Q: How does a nanobody grip a surface where greasy side chains lie right beside negatively charged ones?

A: That is the problem posed by this largely helical site on acyl carrier protein from Bacillota. Burying nonpolar groups is favorable, but taking water away from a carboxylate is costly unless it gains a partner.

Q: Here is the target: MLAKLKEIIASIMKIDVSGITEASRLKEDLKADSLDKINMLMALEEAYDIEMDEDEALAFKTVGDVVEYLAKEL

And the starting nanobody: QVQLVESGGGLVQAGGSLRLSCAASGSIAEFRILGWYRQAPGKQRELVAAILSSGKIEYADSVKGRFTLSRDNAKNTVYLQMNSLKPEDTAVYYCNVYDRRQYWGQGTQVTVSS

Here is the predicted structure of the unmutated complex.
């Protein structure tokens, strides 16, 4: 799960994701803004064939928050 | 299948304004996310503004305060009002709607001269 999430983040953010952990902060560490989170939502929905809550996606603070959300949805 | 047609692009002097329109062939009220992307020469396409299903509107920091995204569901149209334009805003602007898949228009060129 984390490895696939890193690939999606790499495609959207165009950053080196090799150092990303579940503790990594989306805004502070990865420099993701709200539009980056929306891009990530769309990519995740397409990759996993799910529908994510947009307000919850905007509220994610860490990569671990995303992993936890996906684990509940899958 | 939805078809999107952008209009309103053109050549404008820095400090000027343009209003982009995106006409959809179907109801845009049923799409979850509506927005505009842009792609400058030699750069990757970037999302600049989006309307979420809640009606919340998000902007890229680079355009916040200058661009206004809006929609008219009765006309199946999405608008991007661009004010205080800068040369770095020069790009092809693409309308986008999303529900499970992204749907794209062909783009409209905006060129801002100094």
């Amino acid at each position: 799960m984390l490895a696939k999430l890193k690939e999606i983040i790499a495609s959207i953010m165009k950053i080196d994701v090799s150092g990303i952990t579940e503790a990594s902060r989306l805004k502070e560490d990865l420099k993701a803004d709200s539009l980056d989170k929306i891009n990530m939502l769309m990519a995740l929905e397409e990759a996993y064939d799910i529908e994510m809550d947009e307000d919850e996606a905007l509220a994610f603070k860490t990569v671990g928050d995303v992993v936890e959300y996906l684990a509940k949805e899958l | 299948q939805v078809q999107l047609v952008e209009s309103g692009g053109g050549l404008v002097q820095a400090g000027g304004s343009l209003r982009l329109s995106c006409a959809a062939s179907g109801s845009i009220a049923e799409f979850r996310i509506l927005g505009w992307y842009r792609q400058a020469p030699g750069k990757q396409r970037e999302l600049v503004a989006a309307i979420l299903s809640s009606g919340k509107i998000e902007y890229a920091d680079s355009v916040k305060g200058r661009f206004t995204l809006s929609r008219d569901n009765a006309k199946n149209t999405v608008y991007l009002q661009m004010n205080s334009l800068k040369p770095e805003d020069t790009a092809v602007y693409y309308c986008n709607v999303y529900d499970r898949r992204q749907y794209w228009g062909q783009g409209t060129q905006v060129t801002v001269s100094s």

Numbering each chain sequentially, with no antibody scheme, how do they meet?

A: All structures and binding outcomes here are a model's predictions, not measurements. The binder's I33, L47, L52 and Y98 cover a patch formed by target L35, I38 and M42, while binder R32 pairs with the acids alongside. The best design so far serves as the template for each mutant.

Q: What happens with E58→F and R100→K in the binder?

A: Predicted affinity rises, and this mutant becomes the template. In CDR2, E58 hydrogen-bonds to target S34 and rests against S34 and L35. The phenyl ring gives up that bond but also reaches target I38 and L58. Position 100 in CDR3 only grazes the target either way, so wider nonpolar contact is the likelier cause, though neither substitution is tested alone.

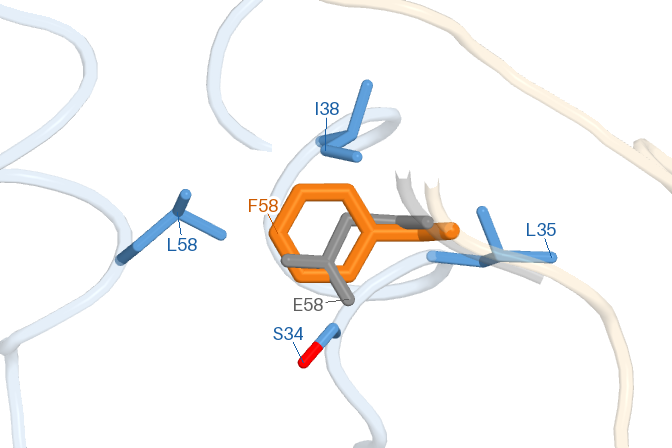
E58→F, with the old side chain gray, the new one orange, and target S34, L35, I38 and L58 blue. These views use one predicted model apiece and draw its polar contacts as dashes; the text goes by what most predictions agree on, which may be fewer bonds.

Q: And L52→R with Y98→F?

A: That mutant scores far below the template. L52 normally lies against target I38, and Y98 against target M42, E45 and E46, with a hydrogen bond to E45. No reliable complex emerges for the mutant. A charge beside I38 may be costly, but the substitutions cannot be separated here.

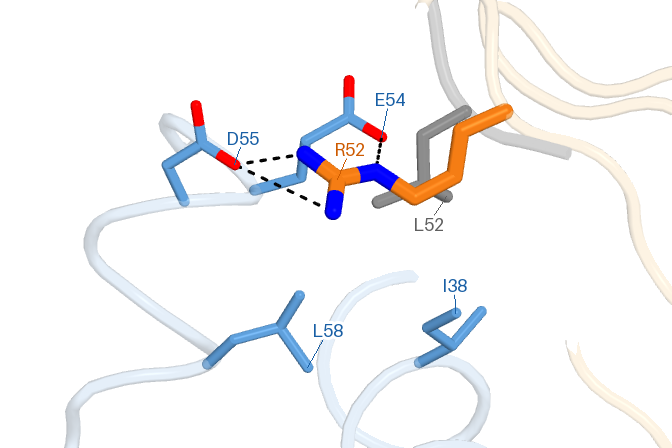
L52→R, with target I38, E54, D55 and L58.

Q: What about R32→N and I33→E, in CDR1?

A: Binding becomes far less likely, by the model, which cannot place the binder with confidence. Asparagine lacks the charge behind R32's salt bridges to target E45, E51 and E54, and glutamate puts an acid where I33 meets target I38 and M42. Either could hurt.

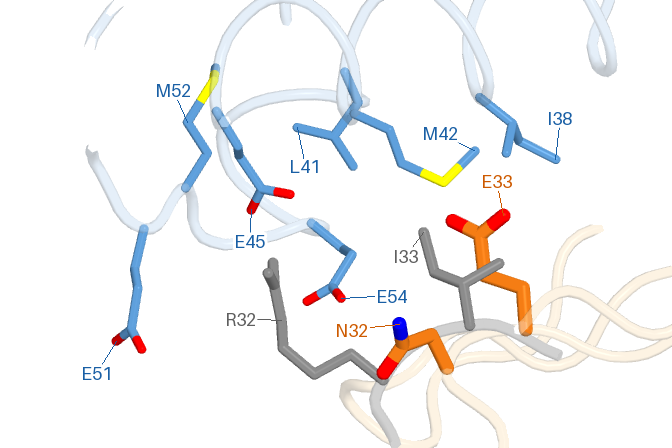
I33→E and R32→N, with target I38, M42, E45, E51 and E54.

Q: How do F58→L and Y98→D fare?

A: Predicted affinity falls sharply. The leucine still touches target S34 and L35 but misses target I38 and L58. D98 sets a negative charge near target E45, the tyrosine's former hydrogen-bond partner, and probably repels it. Binder Y37 also loses its hydrogen bond to target N39, and binder K56 its salt bridge to target D55.

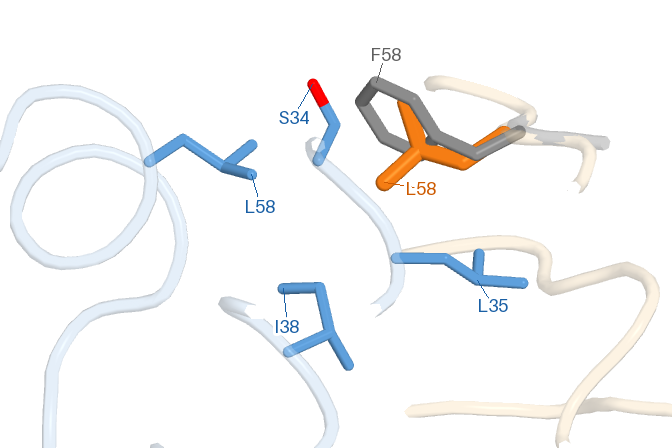
Binder F58→L, with target S34, L35, I38 and L58.

Q: What comes of L52→S with Q102→L?

A: It scores far below the template. Serine gives up the packing against target I38 and merely brushes E54, while L102 hardly reaches target M42, on which the glutamine rests. Binder Y98 gains a hydrogen bond to the M42 backbone, but that apparently cannot offset thinner cover of the nonpolar patch.

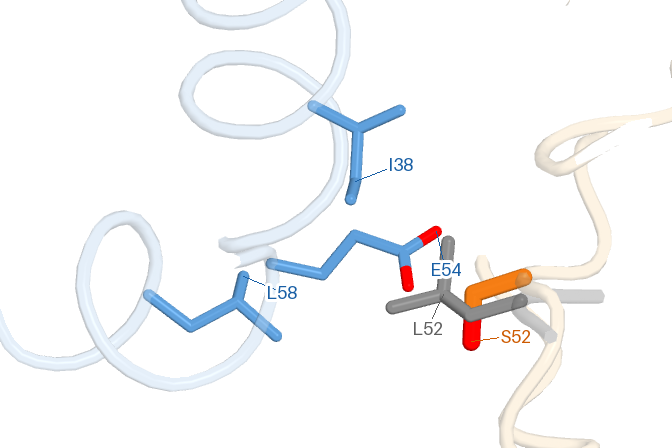
L52→S, with target I38, E54 and L58.

Q: Suppose F58→R is paired with K100→R?

A: The mutant is less likely to bind, by the model, and docks differently. R58 leaves the ring's place around target I38 to lie on M42, form salt bridges with E45 and E54, and hydrogen-bond to the target's M52 backbone. Position 100 shifts its faint contact from target E46 to S11. The acids may be drawing the new arginine into a poorer overall fit.

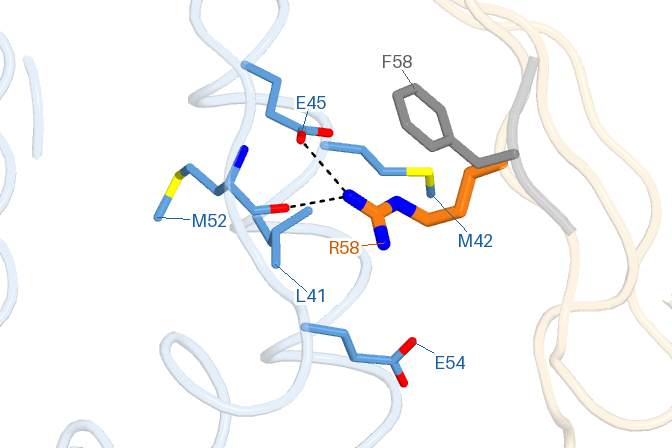
F58→R, with the old binder laid onto the new pose, beside target M42, E45, M52 and E54.

Q: And F58→D with R101→K?

A: Predicted affinity falls. Much like the original glutamate, D58 hydrogen-bonds to target S34 and touches L35 without reaching I38 or L58. Position 101 only skims target E46, before and after. New hydrogen bonds from binder Q44 to target K14 and from the binder's S53 backbone to target E54 seem not to make up for the ring.

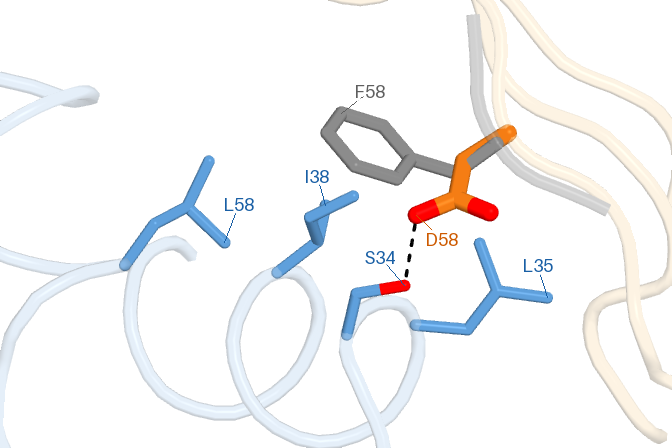
F58→D, with target S34, L35, I38 and L58.

Q: What do L34→P and S53→R do?

A: This mutant scores above the template and replaces it. In CDR2, S53 hydrogen-bonds to target E54; R53 holds E54 through a backbone bond and adds a salt bridge to target E51. Binder R32 lets go of target E51 and M52 and settles against E54, while binder L47 gains contact with target I38 and binder L52 with E54. The bridge from binder K56 to target D55 is lost. Another cation among the acids plausibly helps, though P34, with no lasting target contact, might contribute by shaping CDR1.

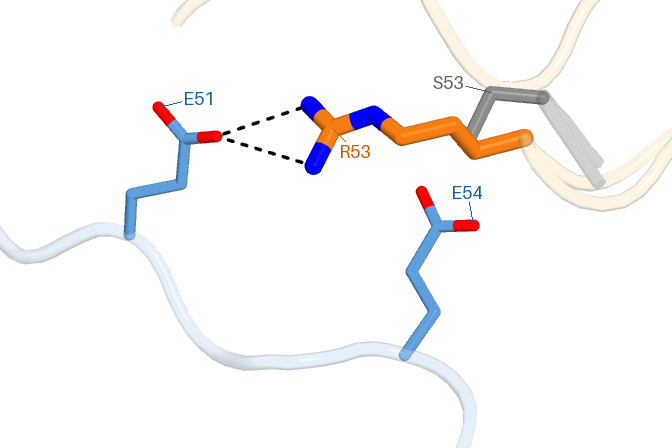
S53→R, with target E51 and E54.

Q: How about R32→Y with S54→G?

A: Predicted affinity falls steeply, and no dependable pose is found. Tyrosine cannot reproduce R32's salt bridges to target E45 and E54. Binder S54 only grazes target E54 and D55, so the lost charge is the stronger suspect, although glycine could also loosen CDR2.

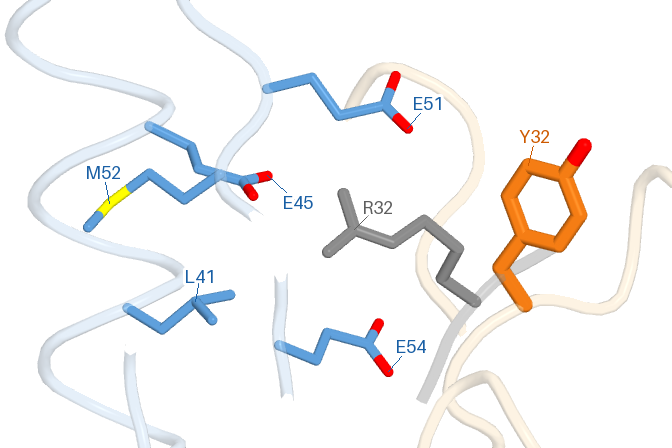
R32→Y, laid onto the template's pose, with target E45, E51, M52 and E54.

Q: What follows from G55→K, F58→Q, Y98→K and R101→T together?

A: By the model, the mutant is much less likely to bind. K98 keeps the tyrosine's contacts with target M42 and E45 and forms a salt bridge to E45. Q58, however, trades packing against target S34, I38 and L58 for a hydrogen bond to S34. Neither K55 nor T101 engages the target steadily. Losing both aromatic rings may outweigh the new charge pair.

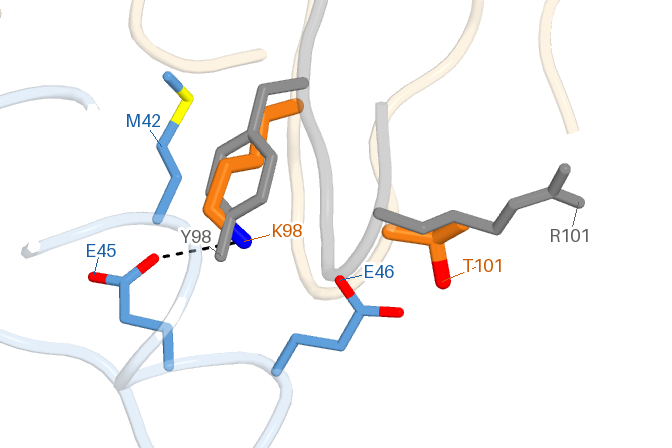
Y98→K and R101→T, with target M42, E45 and E46.

Q: And I28→L, E30→A, Y98→F and D99→R?

A: Predicted affinity rises, and all four substitutions pass into the template. F98 still lies against target M42 and E45 without the tyrosine's hydrogen bond, so the hydroxyl appears dispensable, which casts suspicion on L52→R in the earlier pairing. Positions 28, 30 and 99 have no stable target contact, so contacts don't explain the gain. Removing two acids and adding a base may suit a negatively charged target at longer range.

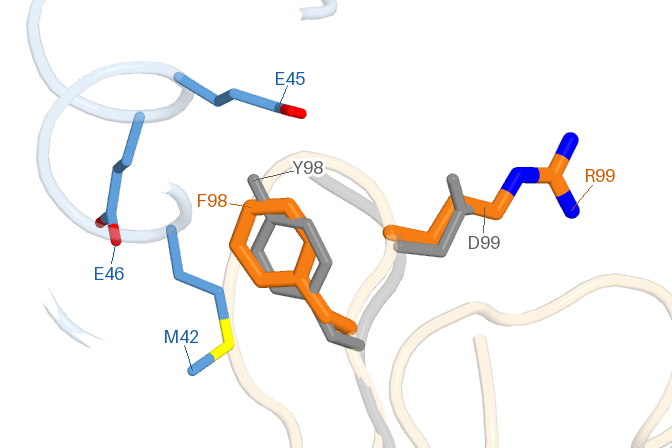
Y98→F and D99→R, with target M42, E45 and E46.

Q: What is the effect of I33→T with R53→K?

A: The mutant scores far below the template, and its placement is uncertain. Threonine brings a hydroxyl and less nonpolar surface to where I33 meets target I38 and M42. Lysine keeps R53's charge but may not match its geometry toward target E51. Either could be responsible.

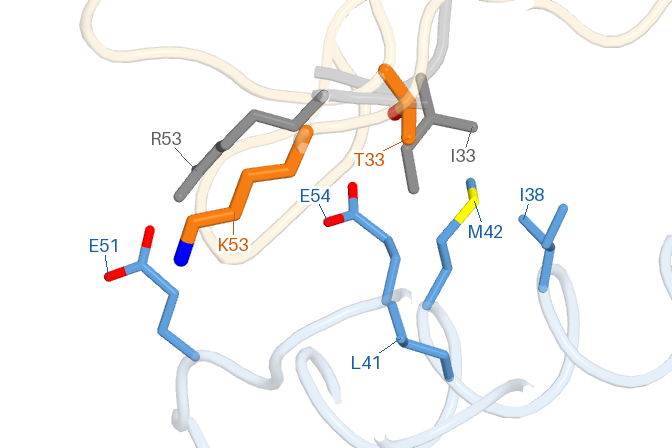
I33→T and R53→K, with target I38, M42, E51 and E54.

Q: What about I33→W with F98→V?

A: Binding is far less likely, by the model, with no trustworthy complex to inspect. In the template, both positions touch target M42. Tryptophan may crowd the space by target I38 and M42, while valine may be too short to span M42 and E45 as the ring does.

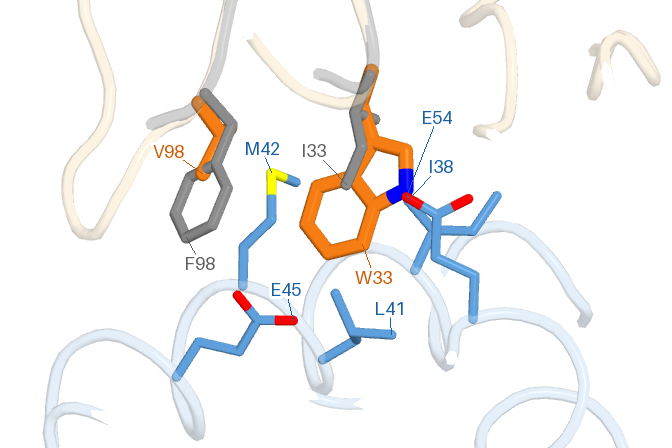
I33→W and F98→V, laid onto the template's pose, with target I38, M42 and E45.

Q: How do N96→H and F98→I turn out?

A: Predicted affinity falls a long way. I98 keeps target M42 but loses E45, and binder Q102 no longer rests on M42. Position 96 just brushes M42 in both designs. Binder R32 regains its salt bridge to target E51 and binder I33 reaches target E54, without rescuing the mutant. A flat ring at 98 may fit better than a branched chain, though the histidine could share the blame.

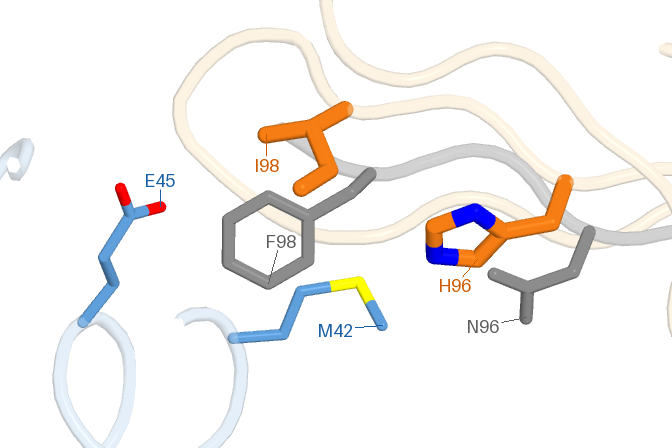
F98→I and N96→H, with target M42 and E45.

Q: And R32→M, I33→K, L52→R and F98→N?

A: This combination scores far below the template and yields no convincing pose. It removes the cation paired with target E45 and E54, and puts charged or polar groups where the template covers target I38, M42 and L58. Positive charge presumably helps only in suitable places, even on an acidic target.

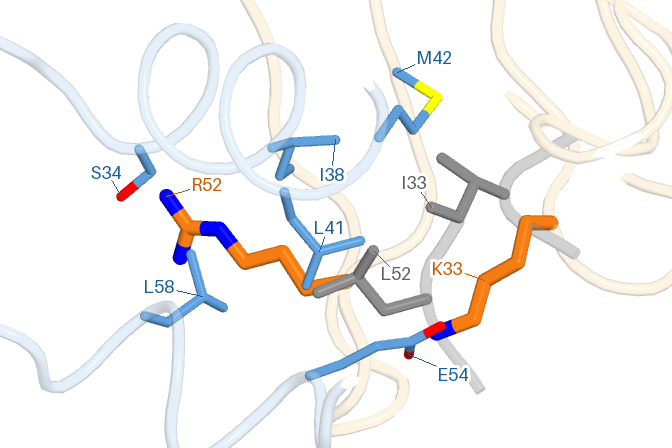
I33→K and L52→R, laid onto the template's pose, with target I38, M42, E54 and L58.

Q: What happens with I33→L and F98→N?

A: The model rates it far less likely to bind and leaves the pose unresolved. Small, polar asparagine is probably a poor replacement for the ring against target M42 and E45. Leucine preserves I33's greasiness but changes its shape beside target I38 and M42; whether it would be tolerated alone is unknown.

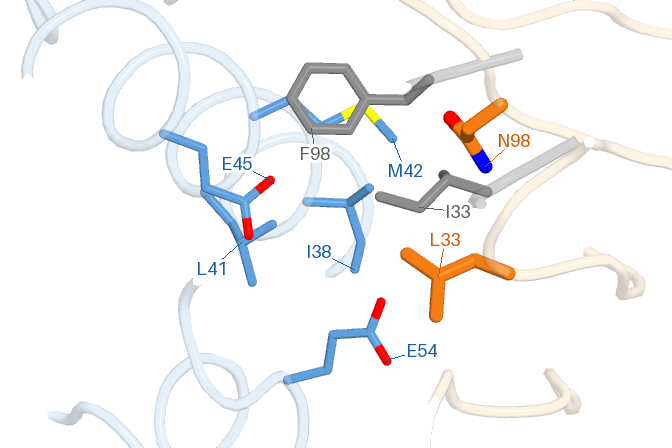
I33→L and F98→N, with target I38, M42 and E45.

Q: Which design comes out best overall?

A: The template carrying I28→L, E30→A, L34→P, S53→R, E58→F, Y98→F, D99→R and R100→K. It scores far above the starting nanobody, and its interface is predicted with confidence.

Its sequence is: QVQLVESGGGLVQAGGSLRLSCAASGSLAAFRIPGWYRQAPGKQRELVAAILRSGKIFYADSVKGRFTLSRDNAKNTVYLQMNSLKPEDTAVYYCNVFRKRQYWGQGTQVTVSS

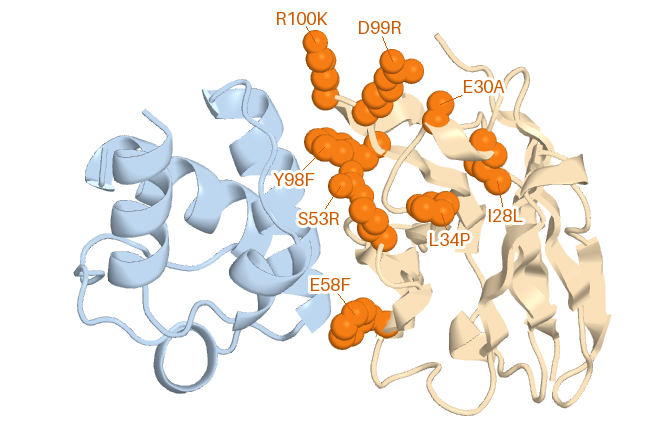
The final complex, with the target pale blue, the binder pale orange, and side chains that differ from the start as orange spheres.

Q: So what does this target want from a binder?

A: The predictions favor a close-fitting nonpolar center with cations at its edge. In the center, binder I33 covers target I38 and M42, binder L52 and F58 cover target I38 and L58, and binder F98 lies across target M42 and E45. Aromatic rings fare best at 58 and 98, and medium-sized aliphatic chains at 33 and 52. At the edge, binder R32 pairs with target E45 and E54, and binder R53 with target E51. The framework adds support that no mutant tests directly: Y37 hydrogen-bonds to target N39, and L47 rests on target L35, I38 and N39.

Mutants score lower when they put charged or small polar residues in the center, set an acid beside target E45, or give up binder R32. Since every mutant combines substitutions, these preferences are inferences, but the predictions repeatedly favor keeping the nonpolar patch covered over trading that cover for another hydrogen bond or salt bridge.